# Editing a minibinder against a Ferrimicrobium helix-turn-helix domain protein

The binder covered a mostly helical surface of its target, a helix-turn-helix domain protein from Ferrimicrobium, where nonpolar patches lay among several arginines. The 79-residue minibinder met this surface mainly with its strands. All structures and binding effects described here, however plausible, were computed rather than measured.

Target sequence: MASDTPPMNLETKRLIEAQAMRALTHPVRIALLEVLAVHQPLTATQAGELIQETATTCSFHLRQLAKYGFVEEAGRGKGRERPWKLVNIGFSIKEEDLDAEGRIAADVLMSVYFRRALERFDQWQRTHRSYPEELNRASAADQNALFVTTTELAEINAKVREILMTYRDRLVDPSLRPSDGRLIEVLYLAYPVDPGAAFTAKNLGSNEP

Starting binder: MRIERRFKKEVSMRDVYDLIESLFESLYSGDENDMMEVILLSEDEPDATLYSGGILITAYAYRDDDGDILLVIHIIDLR

Structure prediction before any mutation:
Amino acid sequence: MASDTPPMNLETKRLIEAQAMRALTHPVRIALLEVLAVHQPLTATQAGELIQETATTCSFHLRQLAKYGFVEEAGRGKGRERPWKLVNIGFSIKEEDLDAEGRIAADVLMSVYFRRALERFDQWQRTHRSYPEELNRASAADQNALFVTTTELAEINAKVREILMTYRDRLVDPSLRPSDGRLIEVLYLAYPVDPGAAFTAKNLGSNEP
Amino acid sequence: MRIERRFKKEVSMRDVYDLIESLFESLYSGDENDMMEVILLSEDEPDATLYSGGILITAYAYRDDDGDILLVIHIIDLR
């Protein structure tokens, strides 16, 4: 049976303050959080090697991330550098927590995060032939349309969340990762659209080259 | 886009802060969805964010081991 107090916080950090959200929009800070999510604990030097930044730049940004509670030093290091780790598995934002300044910051932050994810999706689309065929068959890039109630949408989202959360411990605990496992990014988006802007090929597609 | 500028150690960090603030003020249009923040961190290190017209600009500066100031600006088109 696991201990009464898990060694790390597997809940997301709830972001309320606009200044914290603005601080997180810096590209180097986002890159640091991304490499820590997979490779923590990391020293500033090790993180810099992964994201191609100097150790001094990484140390500067890690200190700022620590100020806002996103990262912390992992124990007492001997020698010159202590490693860093994430405080929380990720962050979450609730609309009702935000004032006007916070809404603007949250919108920008979400735009940066989805832009980065879509750039990785675009890169995979351009390079997928270099991946094993069986991995490509398991990979998905689907568009779906559903006519559902708000209650049904909430139920769908809850089930998807439950499935994904089955695997969350593997991200933060490498000893749980299968030897043939791969890092898979899942971008799950479910949102209403105007029925007048139908999804037909004529409305979405183009004949242009 | 990434822009780097290096200033000799004799340059004050306040001058670099003022440069960032002046640049961001010149780009800030004041639309209701714009945001701008330019602050000094605990070691007088500038840290700045500007969002206007769908363009995000971040800036930071600190002194390197030689005492020179490294200023880094990132420009991200979110349109």
């Amino acid at each position: 049976m696991a201990s009464d107090t898990p060694p790390m916080n597997l809940e997301t950090k709830r972001l309320i303050e606009a200044q914290a959200m603005r601080a997180l929009t810096h590209p180097v800070r986002i890159a640091l959080l991304e490499v820590l999510a997979v490779h923590q604990p990391l020293t500033a030097t090790q993180a810099g090697e992964l994201i191609q930044e100097t150790a001094t730049t990484c140390s500067f940004h890690l200190r700022q991330l620590a100020k806002y509670g996103f990262v912390e030093e992992a124990g007492r290091g001997k020698g010159r550098e202590r490693p860093w780790k994430l405080v929380n598995i990720g962050f979450s934002i609730k609309e009702e927590d935000l004032d006007a300044e916070g809404r603007i910051a949250a919108d920008v932050l979400m735009s940066v995060y989805f832009r980065r994810a879509l750039e990785r999706f675009d890169q995979w689309q351009r390079t997928h032939r270099s991946y094993p065929e069986e991995l490509n068959r398991a990979s998905a890039a689907d568009q779906n349309a559903l006519f559902v109630t708000t209650t049904e949408l909430a139920e769908i989202n809850a089930k998807v969340r439950e499935i994904l959360m089955t695997y969350r411990d593997r991200l933060v605990d490498p000893s749980l990762r299968p030897s043939d496992g791969r890092l898979i990014e899942v971008l799950y988006l479910a949102y209403p659209v105007d029925p007048g802007a139908a999804f037909t090929a004529k409305n979405l597609g183009s004949n242009e080259p | 886009m990434r822009i780097e500028r290096r200033f000799k150690k004799e340059v004050s960090m306040r001058d670099v802060y003022d440069l960032i603030e002046s640049l961001f003020e010149s780009l800030y249009s004041g639309d209701e969805n714009d945001m701008m923040e330019v602050i000094l961190l605990s070691e007088d290190e500038p840290d700045a964010t500007l969002y206007s017209g769908g363009i995000l600009i971040t800036a930071y500066a600190y002194r390197d081991d030689d005492g020179d100031i490294l200023l880094v600006i990132h420009i991200i088109d979110l349109r």

Each candidate was compared with the parent sequence, the best design up to that point. Edited positions always belong to the binder.

## 1. Positions 2 and 56

Threonine in place of Arg2 and lysine in place of Leu56 drew a predicted verdict of a large loss. Binder Arg2 had formed a salt bridge with target Glu53, and Leu56 had rested on target Val108. The candidate could not be placed reliably, perhaps because it removed a charge pair while bringing a charge to a nonpolar patch.

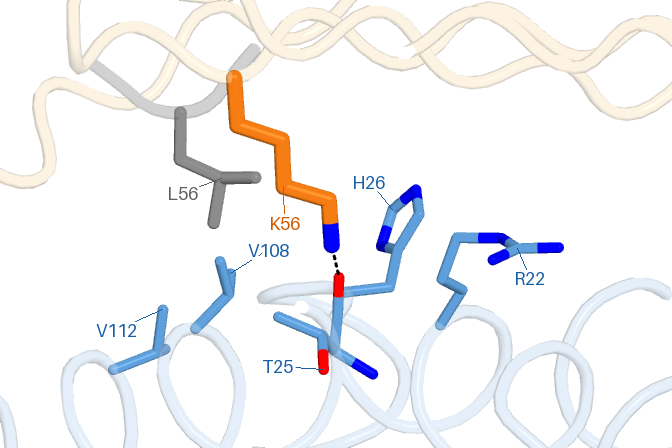
Lysine (orange) in place of Leu56 (gray), with target residues including Val108 and Val112 in blue. In every panel, a dashed line is a polar contact in that particular model; the text counts only contacts that most of the models share.

## 2. Positions 32, 51 and 56

The verdict on aspartate in place of Glu32, alanine in place of Tyr51 and methionine in place of Leu56 was sharply reduced predicted binding. Binder Glu32 had only grazed target Ile104, whereas Tyr51 and Leu56 had both covered target Val108. No dependable complex emerged, and losing the aromatic ring was one plausible cause.

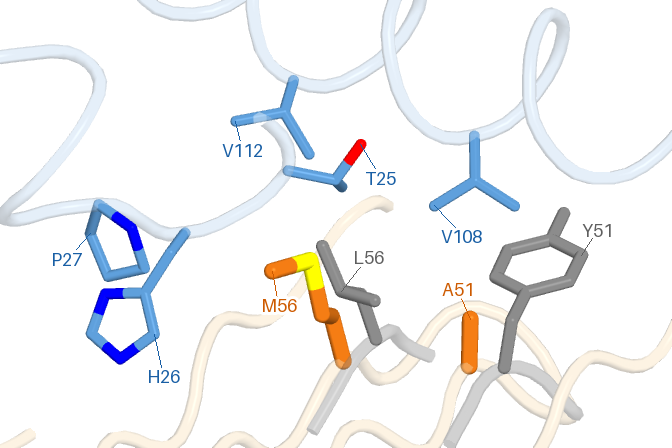
Methionine in place of Leu56 and alanine in place of Tyr51, near target Val108 and Val112.

## 3. Positions 33, 62 and 74

Next came glycine in place of Asn33, valine in place of Tyr62 and aspartate in place of His74, together predicted to enhance binding. On the fourth strand, Val62 kept contact with target Thr56 and Phe60 but gave up the tyrosine's packing and hydrogen bonds to target Thr57. The other edited positions kept their contacts, while binder Asp47 gained a hydrogen bond to target His26. No single edit could be credited, and all three entered the parent sequence.

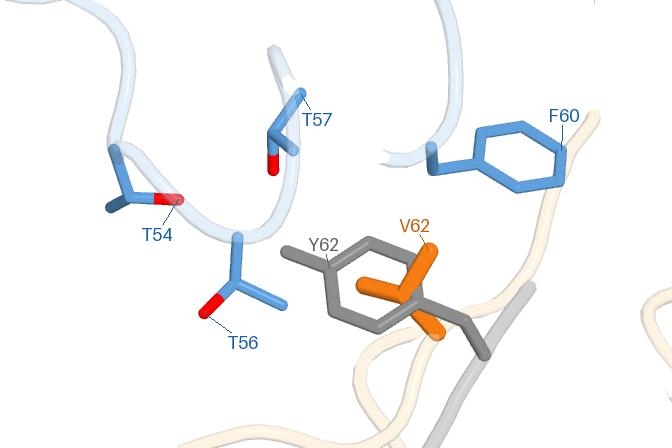
Valine in place of Tyr62, beside target Thr56, Thr57 and Phe60.

## 4. Positions 37, 39 and 77

When the binder took on isoleucine in place of Glu37 and arginine in place of both Ile39 and Asp77, the predicted result was a large loss of binding. Ile37, on the second strand, still touched target Arg22 but could not form the salt bridge. A new hydrogen bond from Arg39 to target Tyr68 apparently did not compensate. The added positive charge may also have suited this arginine-bearing surface poorly.

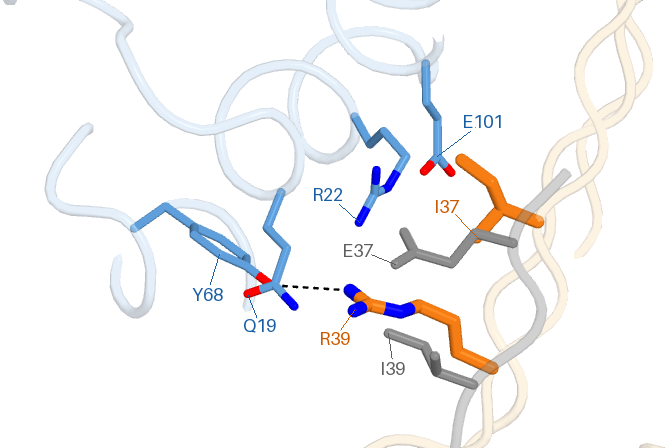
Isoleucine in place of Glu37 and arginine in place of Ile39, near target Arg22 and Tyr68.

## 5. Positions 37, 48 and 74

For aspartate in place of Glu37, valine in place of Ala48 and glycine in place of Asp74, binding was expected to fall steeply. Asp37 preserved the salt bridge to target Arg22. However, position 48 lost its light touch on target His26, and position 74 left target Pro27. Flexible glycine may also have loosened the fifth strand.

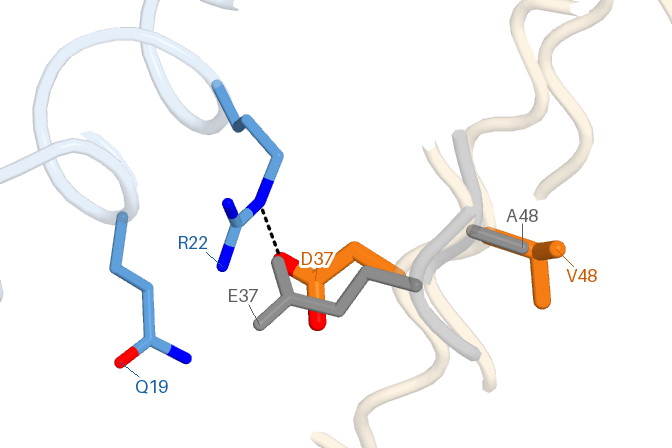
Aspartate in place of Glu37 and valine in place of Ala48, with target Gln19 and Arg22.

## 6. Positions 45 and 77

Glycine in place of Glu45 and methionine in place of Asp77 earned a neutral prediction and were not kept. Glu45's salt bridge to target Arg63 and most of its contact with target Phe60 disappeared, but binder Asp44 took up both roles. Position 77 bonded to target Arg115 through its backbone, which probably explained its tolerance of a new side chain.

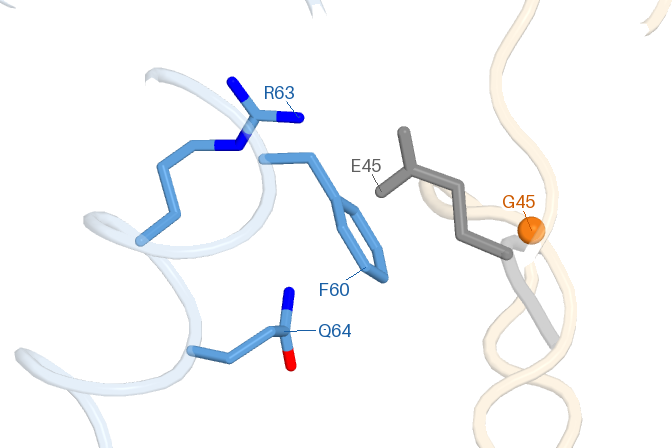
Glycine in place of Glu45, near target Phe60, Arg63 and Gln64.

## 7. Positions 45, 47 and 58

The computed verdict on lysine in place of Glu45, tyrosine in place of Asp47 and glutamate in place of Thr58 was greatly reduced binding. The two third-strand acids had paired with target Arg63 and Arg29, respectively, and Thr58 had fitted against target His26 and Pro27. With no trustworthy arrangement to inspect, lost charge pairing and crowding remained possible explanations.

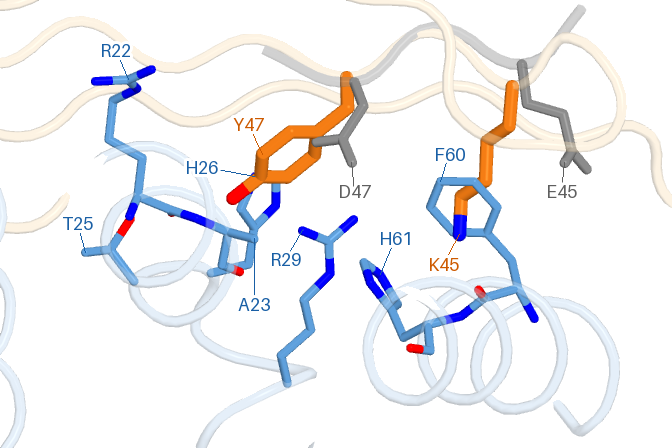
Tyrosine in place of Asp47 and lysine in place of Glu45, overlaid on the parent's pose near target His26, Arg29 and Phe60.

## 8. Positions 21 and 49

Lysine in place of Glu21 and valine in place of Thr49 were examined, and the predicted call was enhanced binding. On the third strand, Thr49 had hydrogen-bonded to target His26. Valine, similar in shape but nonpolar, leaned on target Arg22 instead. Position 21, in the binder's helix, made no lasting target contact, although an indirect contribution remained possible. Both edits were carried forward.

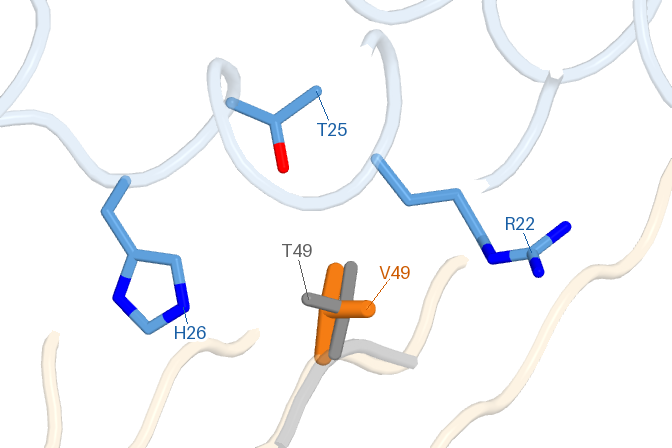
Valine in place of Thr49, beside target Arg22, Thr25 and His26.

## 9. Positions 33 and 78

Giving the binder glutamate in place of Gly33 and lysine in place of Leu78 brought a large predicted loss. Loop residue Leu78 had nestled against target Ser111 and Val112, with a backbone hydrogen bond to target Arg115. Lysine merely skimmed that region, suggesting a need for a nonpolar side chain. Position 33 still only brushed target Ile104.

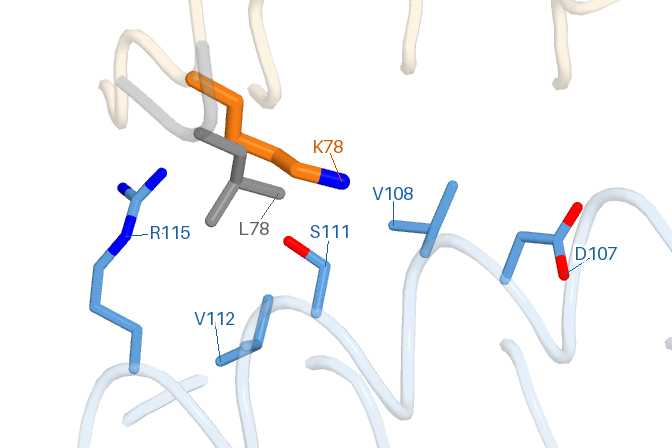
Lysine in place of Leu78, near target Ser111, Val112 and Arg115.

## 10. Positions 33, 41 and 45

For aspartate in place of both Gly33 and Leu41, with serine in place of Glu45, binding was expected to hold. Position 41 traded packing against target Phe60 and Gln64 for a hydrogen bond to the latter. Ser45 lost the salt bridge but still met target Phe60, now joined by binder Asp47, perhaps in compensation. Position 33 remained peripheral, and the parent sequence stood.

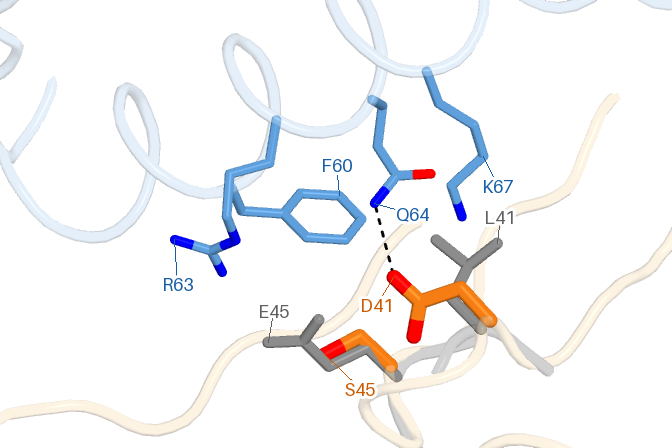
Aspartate in place of Leu41 and serine in place of Glu45, near target Phe60, Arg63 and Gln64.

## 11. Positions 2, 48 and 60

Methionine in place of Arg2, with serine in place of both Ala48 and Tyr60, was assessed as a large predicted loss. Binder Tyr60, on the fourth strand, had spanned target Thr57, Phe60 and His61, probably too much surface for serine to cover. Methionine also could not form a salt bridge with target Glu53. The candidate's placement was too uncertain to reveal new contacts.

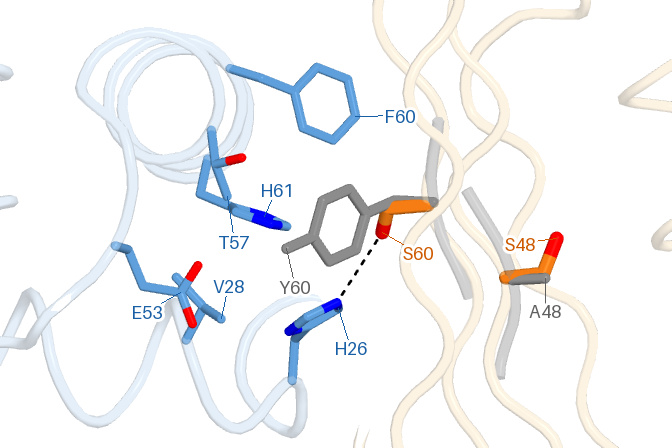
Serine in place of Tyr60 and Ala48, near target His26, Thr57, Phe60 and His61.

## 12. Positions 56, 60 and 63

The verdict on phenylalanine in place of Leu56, methionine in place of Tyr60 and valine in place of Arg63 was much weaker modelled binding. Met60 missed target His61, Val63 lost a faint contact, and Phe56 exchanged target Val108 for target Thr25, Pro27 and Val112. The binder shifted, possibly to accommodate the new ring, and its Met35 lost most of its contacts as Met36 moved in.

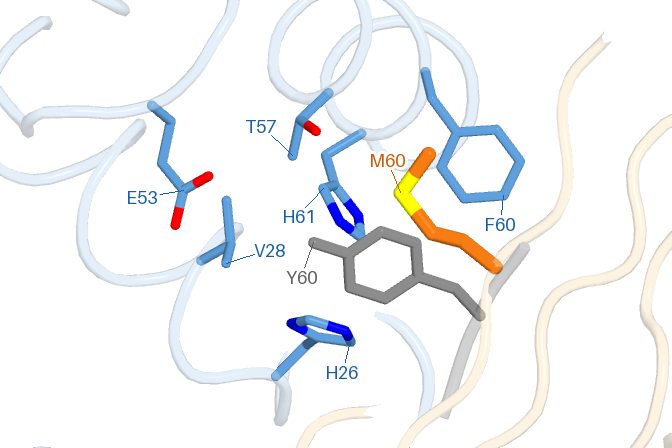
Methionine in place of Tyr60, beside target Thr57, Phe60 and His61.

## 13. Positions 35 and 77

Phenylalanine in place of Met35 and glutamine in place of Asp77 followed, with binding predicted to stay about the same. Phe35 kept target Arg22, Ile104 and Val108 covered, though not Ala105, suggesting room for another large nonpolar group. Gln77 retained the backbone bond to target Arg115. Neither edit was adopted.

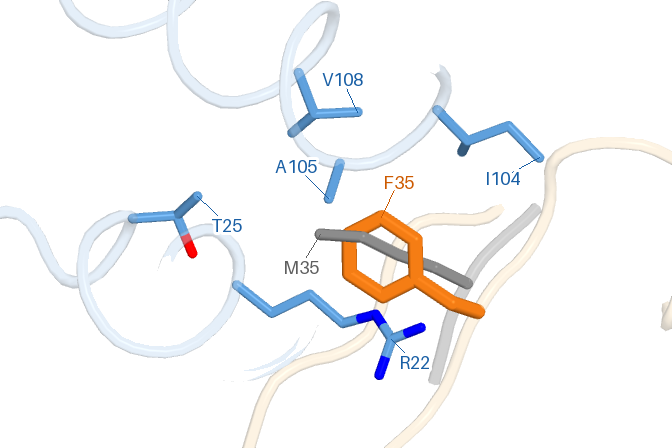
Phenylalanine in place of Met35, near target Arg22, Ile104 and Val108.

## 14. Positions 41, 42 and 60

Once the binder took on isoleucine in place of Leu41, proline in place of Ser42 and histidine in place of Tyr60, predicted binding dropped sharply. Ile41 preserved leucine's contacts, but Pro42 lost a hydrogen bond to target Lys67, and the smaller His60 no longer reached target Thr57. Proline, lacking a backbone amide hydrogen, may also have disturbed the second strand.

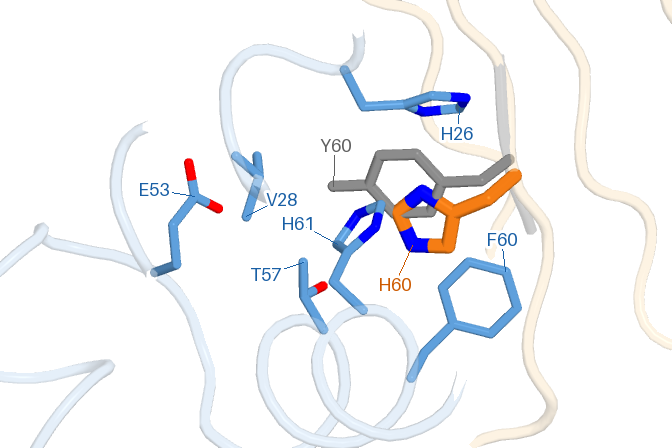
Histidine in place of Tyr60, with target Thr57, Phe60 and His61.

## 15. Positions 46, 62 and 65

For phenylalanine in place of both Pro46 and Val62, with glutamate in place of Asp65, binding was expected to rise. Phe62 covered target Thr56, Thr57 and Phe60, restoring the original tyrosine's packing without its hydrogen bonds. Position 46 still only grazed target Phe60, position 65 made no stable contact, and binder Asp47 lost its hydrogen bond to target His26. The broader packing was a plausible but unisolated cause, and all three edits were kept.

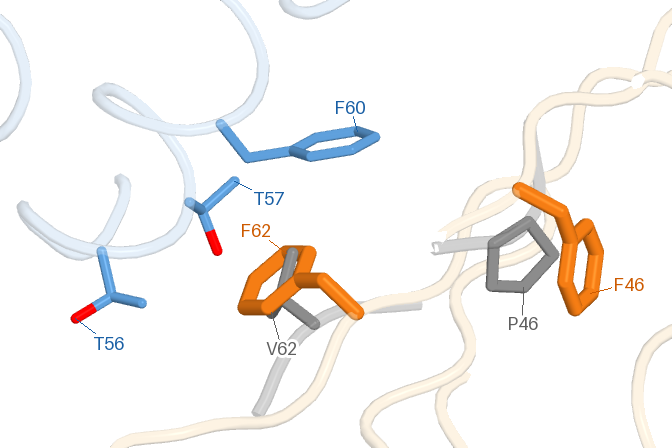
Phenylalanine in place of Val62 and Pro46, near target Thr56, Thr57 and Phe60.

## What the target wants from a binder

Candidate 15 was the best design overall, with predicted binding far better than at the start.

Final binder: MRIERRFKKEVSMRDVYDLIKSLFESLYSGDEGDMMEVILLSEDEFDAVLYSGGILITAYAFRDEDGDILLVIDIIDLR

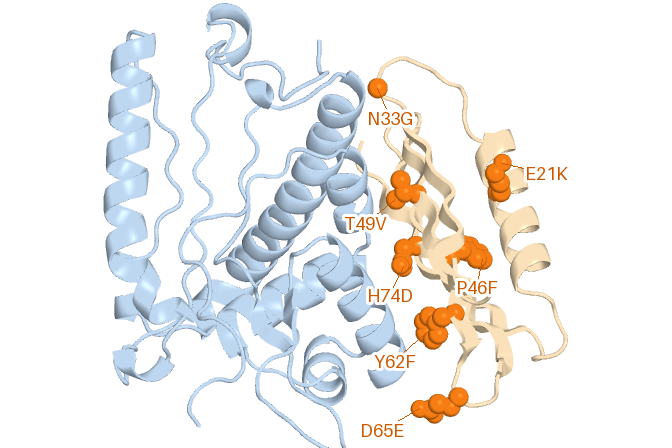
The final complex, with the target pale blue, the binder pale orange and side chains differing from the start as orange spheres.

Because edits came in groups, individual preferences remained inferences. The predictions favored tyrosine at binder position 60 and phenylalanine at 62, facing target Thr57 and Phe60. They also favored bulky, largely nonpolar side chains at binder positions 35, 51, 56 and 78, along the target helix bearing Val108. Acids at binder positions 37 and 47 paired with target Arg22 and Arg29, with binder Val49 packed against the former.

Binder positions 41, 45 and 77 appeared more tolerant. The predictions disfavored candidates that put lysine at 56 or 78, shrank Tyr51 or Tyr60, removed the acids at 37 or 47, or introduced proline at 42 or glycine at 74.